# Redesigning a minibinder against the major tropism determinant N-terminal domain

The starting design is a 63-residue minibinder: DTFDSIRGTLDYNPDADGNLRPKRVTIDLDGERMVFDAEGIVIPKKDIAKDTDNPAIITILDQ

Its target comes from a major tropism determinant N-terminal domain-containing protein: MTTQVQFRKGTTPEHALFTGAVAEITVDTDKRTAVVHDGSDAGGFELQRARWEVVNANGNLSCGLRYLIDTSSSSLTLQMPYESAGIIPHVGDMLELVDFKATWGINNVILTTSGGQQFLNKFGNIDPEFVLDVTGLYVQFIWDGTYWRILA

The predicted pose of the binder on its target:
């Protein structure tokens, strides 16, 4: 389930002197990290960034995630992050994809968009879809305000 | 209140006792989207607030 919540936030010095409640999550705006508290240790404990996620079915991708893309059973169609309010993507939003099973050359990954966004490759070509068809590839995509840029 | 507040998104599983079992926390800070692994945290039912007028450890916002 997903919900919006309000977290307390502060600087790194403010966190150093702060003892949060058990299971409270706060934001360190200097380090740009999330911190969980235990009710006794000042400064709390930093959460790790989200780890690599396995994808083996058609679906939607999210910004800030790292994906192990498994096409061993079939080609996949994956939709780039988009919300109709125009809040997603933002300039600098990024995601990473890796050929988990070394099968992209056999079963391709087709990246699509839902809001008319396009991809820009390193040669200046602009396309409404992007096909990942090279076995063993690692790629990054970053939103530049106009295009999804590939950073392979 | 020594800290200000920020809005974020909690992806979680509820348990039978009404506690929240987070999976991920998403925070938008100055136009940057940050995603954190929150598995293993259990937010007790007593520390969850649904009404937005008073501060609590976790305040769930209506849309």
């Amino acid at each position: 389930m997903t919900t919006q919540v309000q977290f307390r936030k502060g600087t790194t010095p403010e966190h150093a002197l702060f003892t949060g409640a058990v299971a409270e999550i706060t934001v360190d705006t200097d380090k740009r990290t999330a911190v969980v508290h235990d009710g006794s240790d000042a400064g709390g404990f930093e959460l790790q960034r989200a780890r690599w996620e396995v994808v083996n079915a058609n679906g939607n991708l999210s910004c800030g995630l790292r994906y192990l893309i498994d096409t061993s059973s079939s080609s996949l169609t994956l939709q780039m992050p988009y919300e109709s309010a125009g809040i997603i993507p933002h300039v600098g939003d990024m995601l990473e994809l890796v050929d988990f099973k070394a099968t992209w050359g056999i079963n391709n990954v087709i990246l699509t968009t839902s809001g008319g966004q396009q991809f820009l490759n390193k040669f200046g070509n602009i396309d409404p879809e992007f096909v990942l068809d090279v076995t063993g590839l690692y790629v990054q995509f970053i939103w530049d305000g106009t295009y999804w840029r590939i950073l392979a | 209140d020594t800290f200000d507040s920020i809005r974020g998104t909690l992806d979680y599983n509820p348990d039978a006792d009404g506690n929240l079992r987070p999976k991920r926390v998403t925070i938008d800070l100055d136009g940057e989207r940050m995603v954190f692994d929150a598995e293993g945290i259990v937010i007790p039912k007593k520390d969850i607030a649904k009404d937005t007028d008073n501060p609590a450890i976790i305040t769930i916002l209506d849309q």

The binder's first strand pairs, backbone to backbone, with the target's opening strand, and its third strand pairs with target Gln48 and Ala50. Binder Phe3 rests in a patch around target His15 and Phe18, while binder Ile41 lies against target Ala23, Ile25, Val36 and Leu47.

All structures and outcomes here are computed, not measured. Each mutant is built on the baseline, the best design so far. Residues belong to the binder unless marked as the target's.

## L29F + A38L + I57E

Leu29 meets target Thr29 and Arg32, Ala38 grazes target Leu47, and Ile57 rests on target Ala21 and Glu24. Does this mutant at least match the baseline?

Prediction: No, it falls far short. No reliable pose emerges, so contacts cannot show which change is responsible.

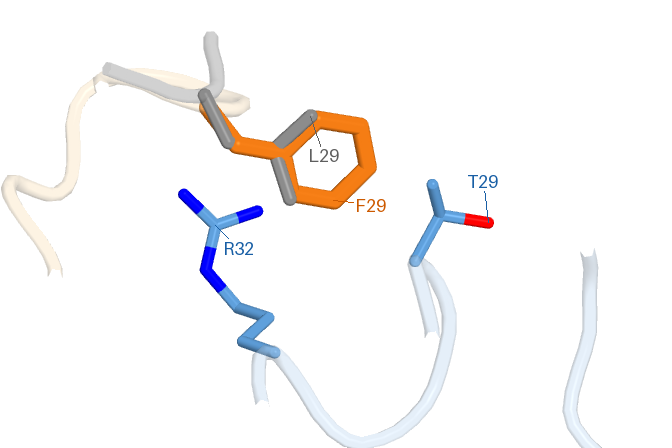
L29F overlaid on the baseline pose near target Thr29 and Arg32, with the old side chain gray, the new orange and target residues blue. These views use one predicted model apiece and draw its polar contacts as dashes; some don't hold up in repeat predictions, and the text doesn't count them.

## L10V + D11N + T59L

Leu10 pairs with target Thr3 and touches target Val5, Asp11 skims target Thr2, and Thr59 pairs with target Gln6. Should binding rise or fall?

Prediction: Fall, most likely. Val10 adds target Phe7 and Asn11 hydrogen-bonds to target Thr2, but Leu59 disengages, and Ser5, Tyr12 and Pro14 lose packing. These losses may outweigh the gains.

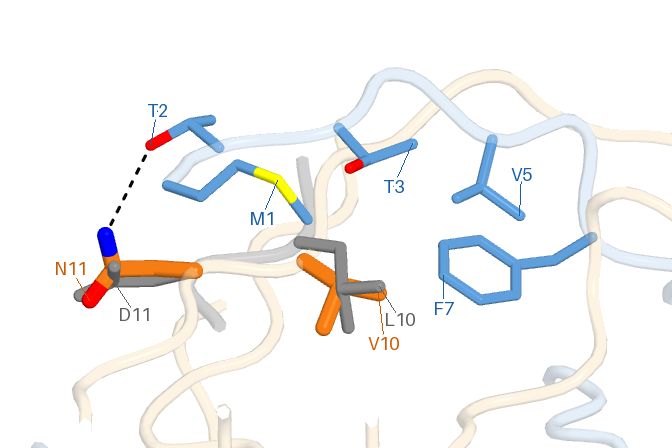
L10V + D11N beside target Thr2, Thr3, Val5 and Phe7.

## Y12K + I41V

Tyr12 lies against target Met1 and Thr3, and Ile41 covers the nonpolar patch around target Val36. Good idea or bad?

Prediction: Bad idea; modelled binding drops. Lys12 keeps only the backbone bond to target Met1, and Val41 hardly reaches target Val36. Lost packing at either site could explain it.

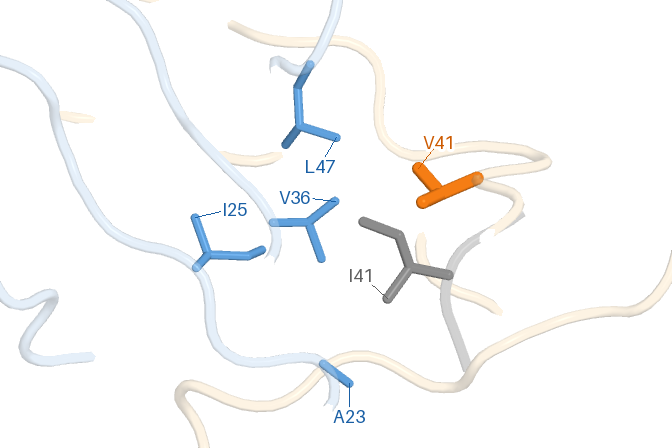
I41V among target Ala23, Ile25, Val36 and Leu47.

## Y12F + A16K + D53L

Tyr12 touches target Met1 and Thr3, while Ala16 and Asp53 have no lasting partner. Is this mutant as good as the baseline?

Prediction: Yes, it roughly matches the baseline, which stays. Phe12 preserves the tyrosine's contacts, suggesting that the hydroxyl is dispensable.

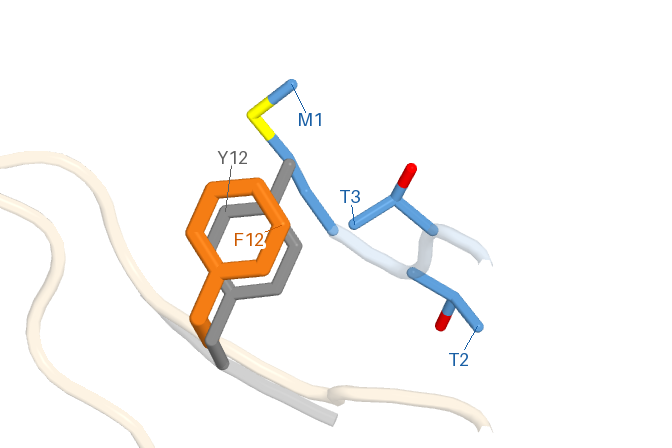
Y12F beside target Met1, Thr2 and Thr3.

## D11Y + L29E

Asp11 brushes target Met1 and Thr2, and Leu29 leans on target Thr29 and Arg32. Would these changes raise or lower binding?

Prediction: Lower it sharply, most likely. The binder finds no convincing placement. Glutamate might seem suited to target Arg32, but leucine's nonpolar packing may matter more; D11Y could also contribute.

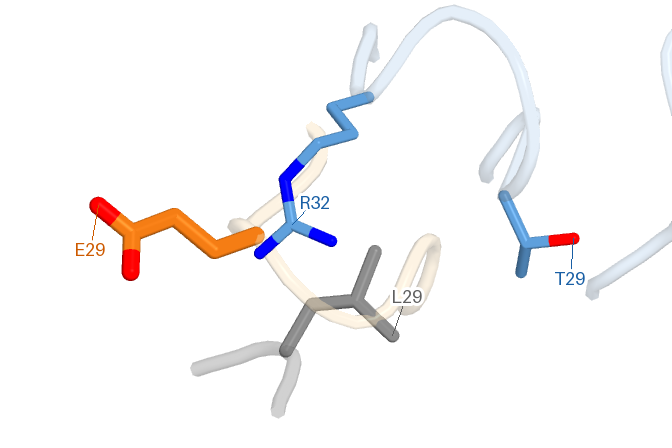
L29E overlaid on the baseline pose near target Thr29 and Arg32.

## I41Y + P44I

Ile41 contacts target Ala23, Ile25, Val36 and Leu47, and Pro44 just reaches target Ala23. Is more bulk a good idea?

Prediction: Bad idea; computed binding drops steeply. Tyr41 loses target Ala23 and Ile25, and Ile44 adds little. A flat, polar-tipped ring may fit poorly, and replacing proline may loosen the loop.

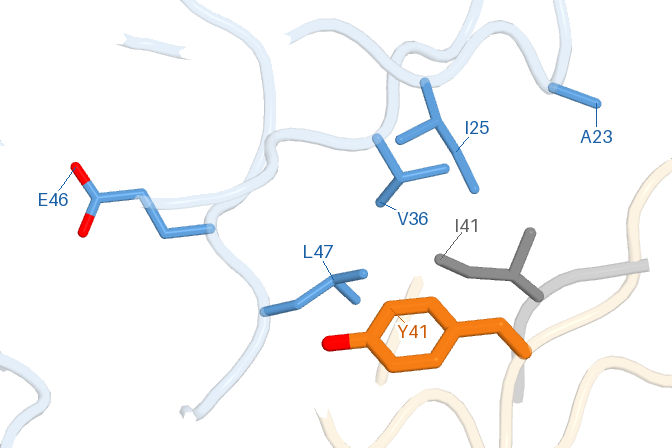
I41Y among target Ala23, Ile25, Val36 and Leu47.

## T2L + D51N

Thr2 grazes target Glu14, and Asp51 makes no consistent contact. Does this mutant clear the baseline's bar?

Prediction: Yes, and surpasses it. Leu2 settles against target Arg8, Lys9, Glu14, His15, Phe18 and Thr26, taking over from Phe3, and Asp1 gains a salt bridge to target Arg8. Leucine plausibly suits the rings and carbon stems lining this patch, though D51N may contribute. Both changes enter the baseline.

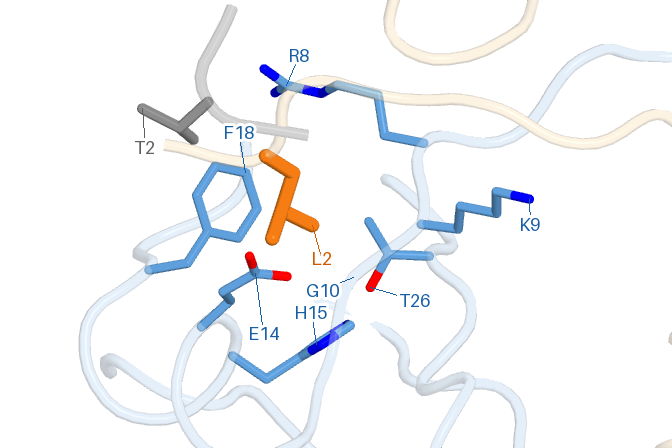
T2L near target Arg8, Glu14, His15 and Phe18, with the old binder overlaid on the new pose.

## L29I + I58L

Leu29 touches target Thr29 and Arg32, and Ile58 touches target Val5. Should these swaps raise or lower binding?

Prediction: Neither; it likely stays about level, and the baseline stands. Leu58 retains target Val5, and Ile29 keeps only its packing against target Arg32. Similar nonpolar side chains appear sufficient.

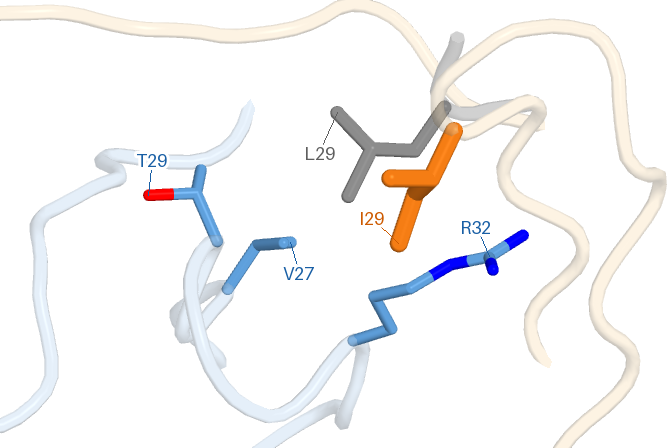
L29I beside target Val27, Thr29 and Arg32.

## F36H + T59I + D62N

Phe36 nestles among target Thr33, Ala34, Leu47 and Arg49, Thr59 pairs with target Gln6, and Asp62 skims target Thr3 and Gln4. Good idea or bad?

Prediction: Bad idea; expected binding drops. His36 adds hydrogen bonds to target Thr33 and Ala34, while Ile59 and Asn62 disengage. The new bonds may not repay the cost of burying a polar ring.

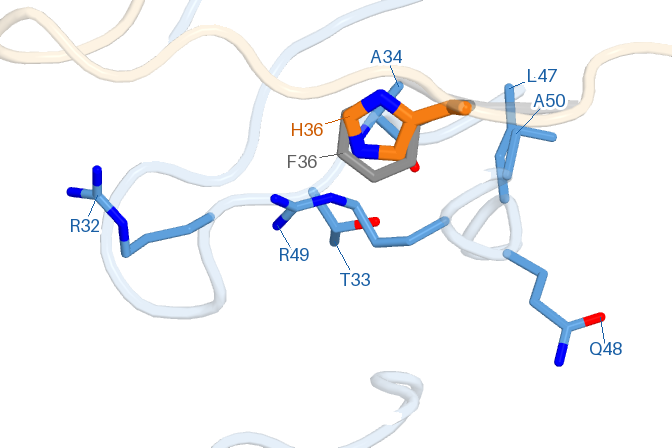
F36H among target Thr33, Ala34, Leu47 and Arg49.

## F3W + V35I + L61E

Phe3 now only brushes target Lys9, Val35 pairs with target Ala50, and Leu61 lies along target Gln4 to Gln6. Does this mutant equal the baseline?

Prediction: No, it falls short. Trp3 adds nothing and Ile35 gains target Arg51, but Glu61 gives up leucine's packing and backbone bond. Placing a charge against that strand is a plausible cause.

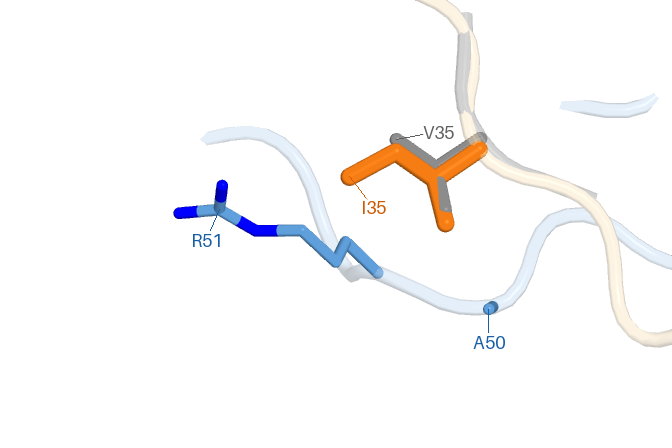
V35I beside target Ala50 and Arg51.

## D4S + G8N + D62I

Asp4 and Gly8 make backbone bonds to target Lys9 and Val5 respectively, and Asp62 grazes target Thr3 and Gln4. Would binding rise or fall?

Prediction: Fall a long way, most likely. No dependable complex forms. One possibility is that the paired strands leave no room for a side chain at position 8.

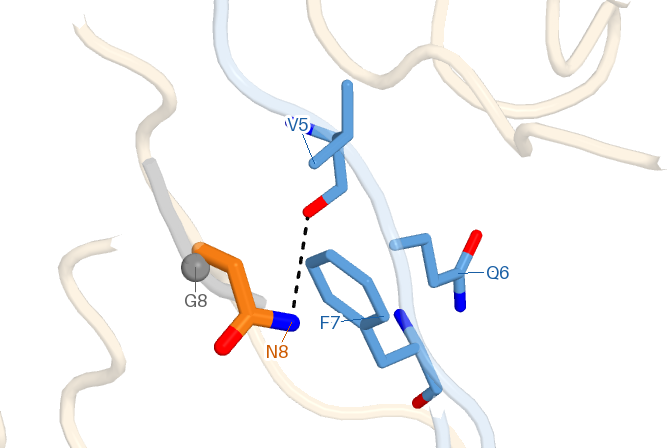
G8N beside target Val5, Gln6 and Phe7.

## G8R + T9V

Gly8 pairs with target Val5, and Thr9 lightly touches target Thr2 and Thr3. Are these changes a good idea?

Prediction: Bad idea; modelled binding plunges. The pose is unresolved. Crowding by arginine is a reasonable guess, though T9V is not tested separately.

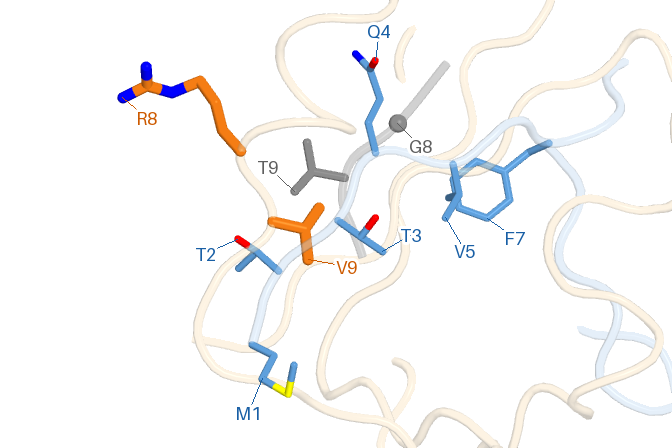
G8R + T9V overlaid on the baseline pose near target Thr3, Val5 and Phe7.

## I6L + E32Q + I41A

Ile6 touches target Lys9 and Val27, Glu32 forms salt bridges with target Arg32 and Arg49, and Ile41 covers the patch around target Val36. Does this mutant hold the baseline's level?

Prediction: No, it misses by a wide margin. Leu6 keeps its contacts, Gln32 trades the salt bridges for a hydrogen bond and packing with target Arg32, and Ala41 loses touch. The vacated patch and lost charge pairing are the likeliest causes.

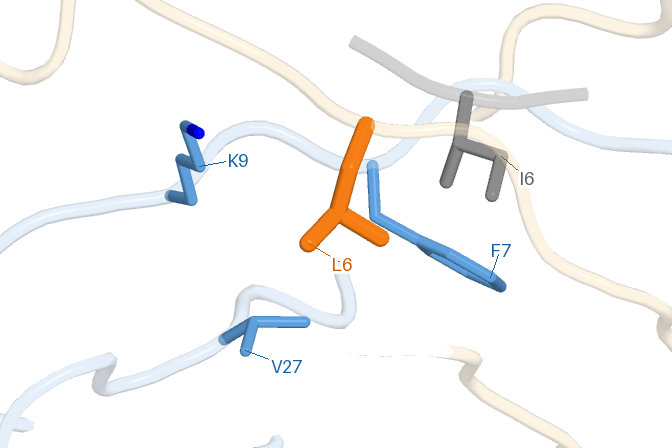
I6L beside target Phe7, Lys9 and Val27.

## A38F + T59M

Ala38 just reaches target Leu47, and Thr59 pairs with target Gln6. Should this raise or lower binding?

Prediction: Lower it greatly, most likely. There is no trustworthy pose to explain why, though position 38 may lack room for a ring.

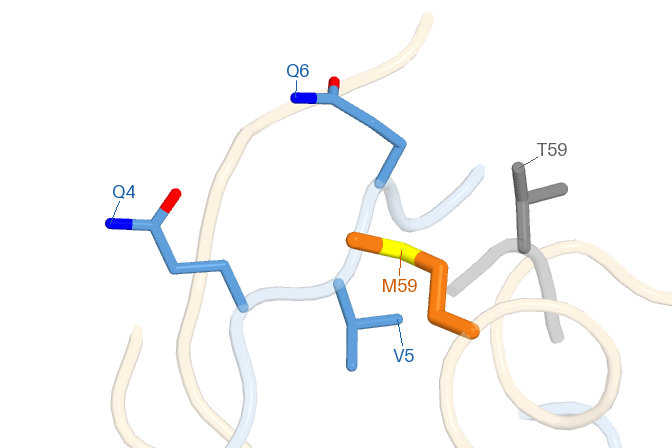
T59M near target Gln4, Val5 and Gln6.

## L10N + L29V + F36M

Leu10 rests on target Val5, Leu29 on target Thr29 and Arg32, and Phe36 on the surface around target Ala34. Good idea or bad?

Prediction: Bad idea; computed binding drops heavily. The binder's placement becomes uncertain, perhaps because several nonpolar supports weaken together.

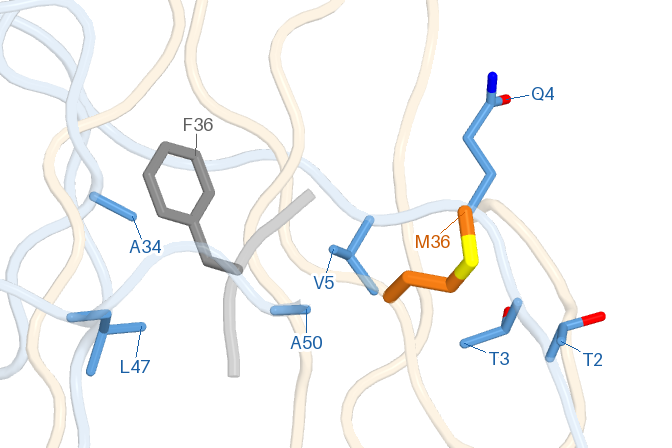
F36M overlaid on the baseline pose, with target Ala34, Leu47 and Ala50.

## F3K + E32W + M34D

Phe3 skims target Lys9, while Glu32 pairs its charge with target Arg32 and Arg49 and Met34 lies against both. Does this mutant measure up to the baseline?

Prediction: No, it falls far below. No clear pose results. Trp32 cannot form salt bridges, and the short Asp34 probably cannot replace methionine's packing.

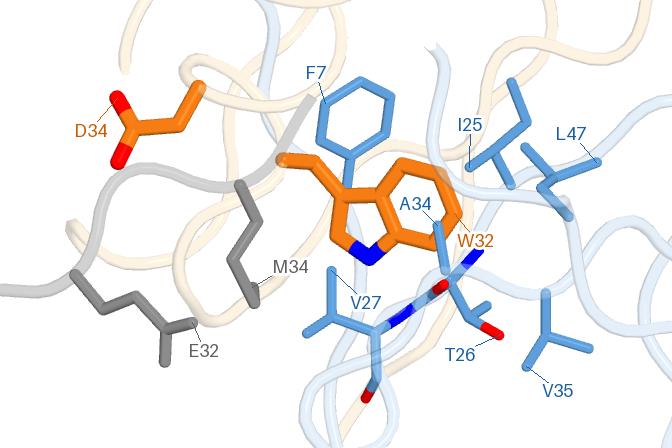
E32W + M34D overlaid on the baseline pose, with target Phe7, Val27, Ala34 and Leu47.

## L2Q + F3Y + T59M

Leu2 fills the patch around target Phe18, Phe3 brushes target Lys9, and Thr59 pairs with target Gln6. Would binding go up or down?

Prediction: Down, most likely. Gln2 leaves the patch and Tyr3 does not move in. Met59 disengages, and Asp1 and Leu61 lose contacts too. Loosening at both ends of the binder may account for the result.

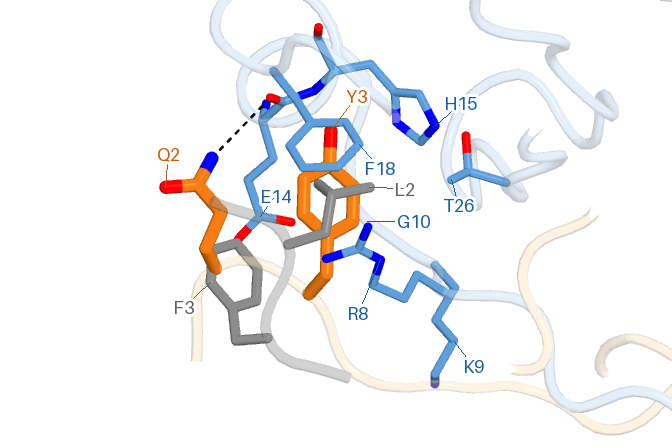
L2Q + F3Y near target Lys9, Glu14, His15 and Phe18.

## D1F + S5T + N13E

Asp1 forms a salt bridge with target Arg8, Ser5 hydrogen-bonds to target Gln6, and Asn13 has no regular partner. Good idea or bad?

Prediction: Good idea; predicted affinity rises. Thr5 keeps the hydrogen bond and adds packing with target Phe7 and Arg8, while Phe1 and Glu13 make no lasting contact. Elsewhere Asp11, Val25 and Ile43 gain contacts as Leu10, Ile58 and Thr59 lose some. Threonine's extra methyl and preference for strands may help, though its effect is not isolated. All three changes enter the baseline.

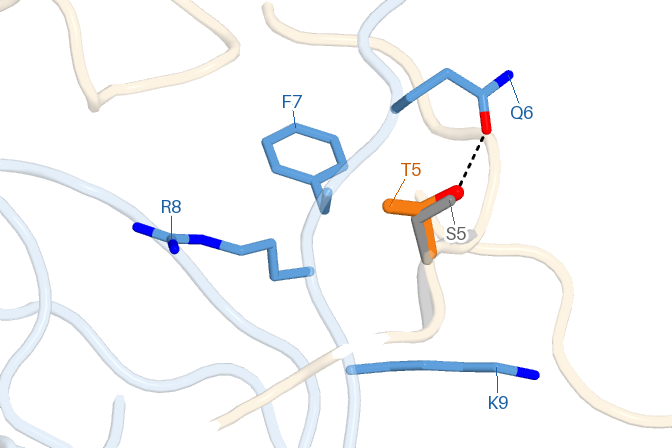
S5T beside target Gln6, Phe7, Arg8 and Lys9.

## G8E + L29I + V35L

Gly8 pairs with target Val5, Leu29 meets target Thr29 and Arg32, and Val35 pairs with target Ala50. Is this mutant at least as good as the baseline?

Prediction: No, it is far worse, with no credible pose. L29I is tolerated alongside I58L, so suspicion falls on V35L and especially G8E, given the other Gly8 mutants.

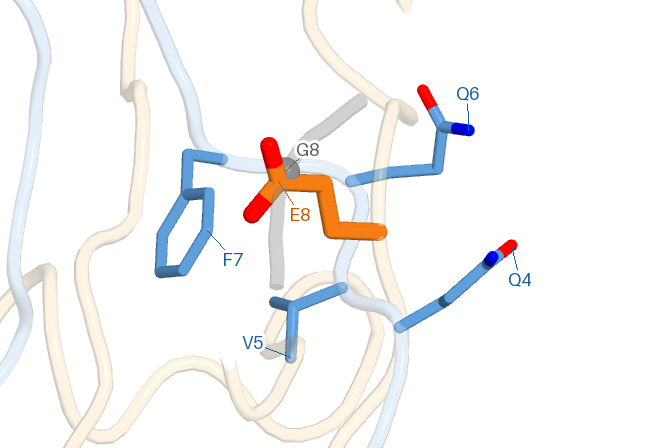
G8E overlaid on the baseline pose near target Gln4, Val5, Gln6 and Phe7.

## What this target wants

The best design carries D1F + T2L + S5T + N13E + D51N. Its interface is modelled with confidence, and it is predicted to bind far better than the start: FLFDTIRGTLDYEPDADGNLRPKRVTIDLDGERMVFDAEGIVIPKKDIAKNTDNPAIITILDQ

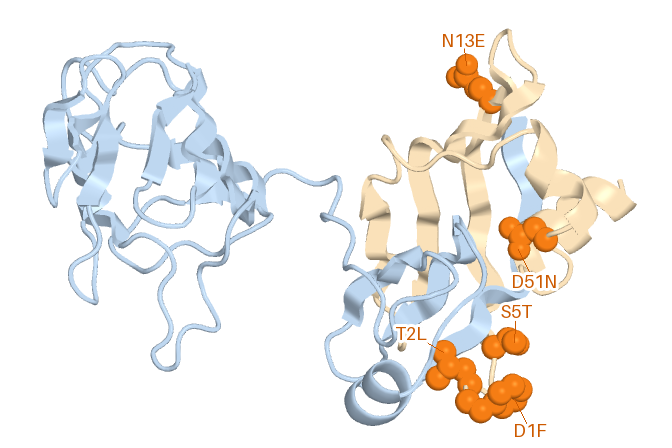
The final complex, with the target pale blue, the binder pale orange and side chains that differ from the start as orange spheres.

The predictions favor extensive backbone pairing: binder positions 4, 6, 8, 10 and 12 along the target's opening strand, and 35 and 37 with target Ala50 and Gln48. Within the first strand they favor threonine at 5, glycine at 8 and an aromatic ring at 12.

Around that framework they favor fitted nonpolar side chains: Leu2 by target Phe18, leucine or isoleucine at 29, Phe36 by target Ala34, and Ile41 by target Val36. Target Arg32 and Arg49 appear to suit both the charge of Glu32 and the packing of Met34.

Every mutant combines changes, so these preferences are inferences. With that caution, the predictions argue against replacing Gly8, enlarging Ala38, resizing Ile41, removing the charge at 32, or placing polar side chains at 2, 10, 29, 34, 36 or 61.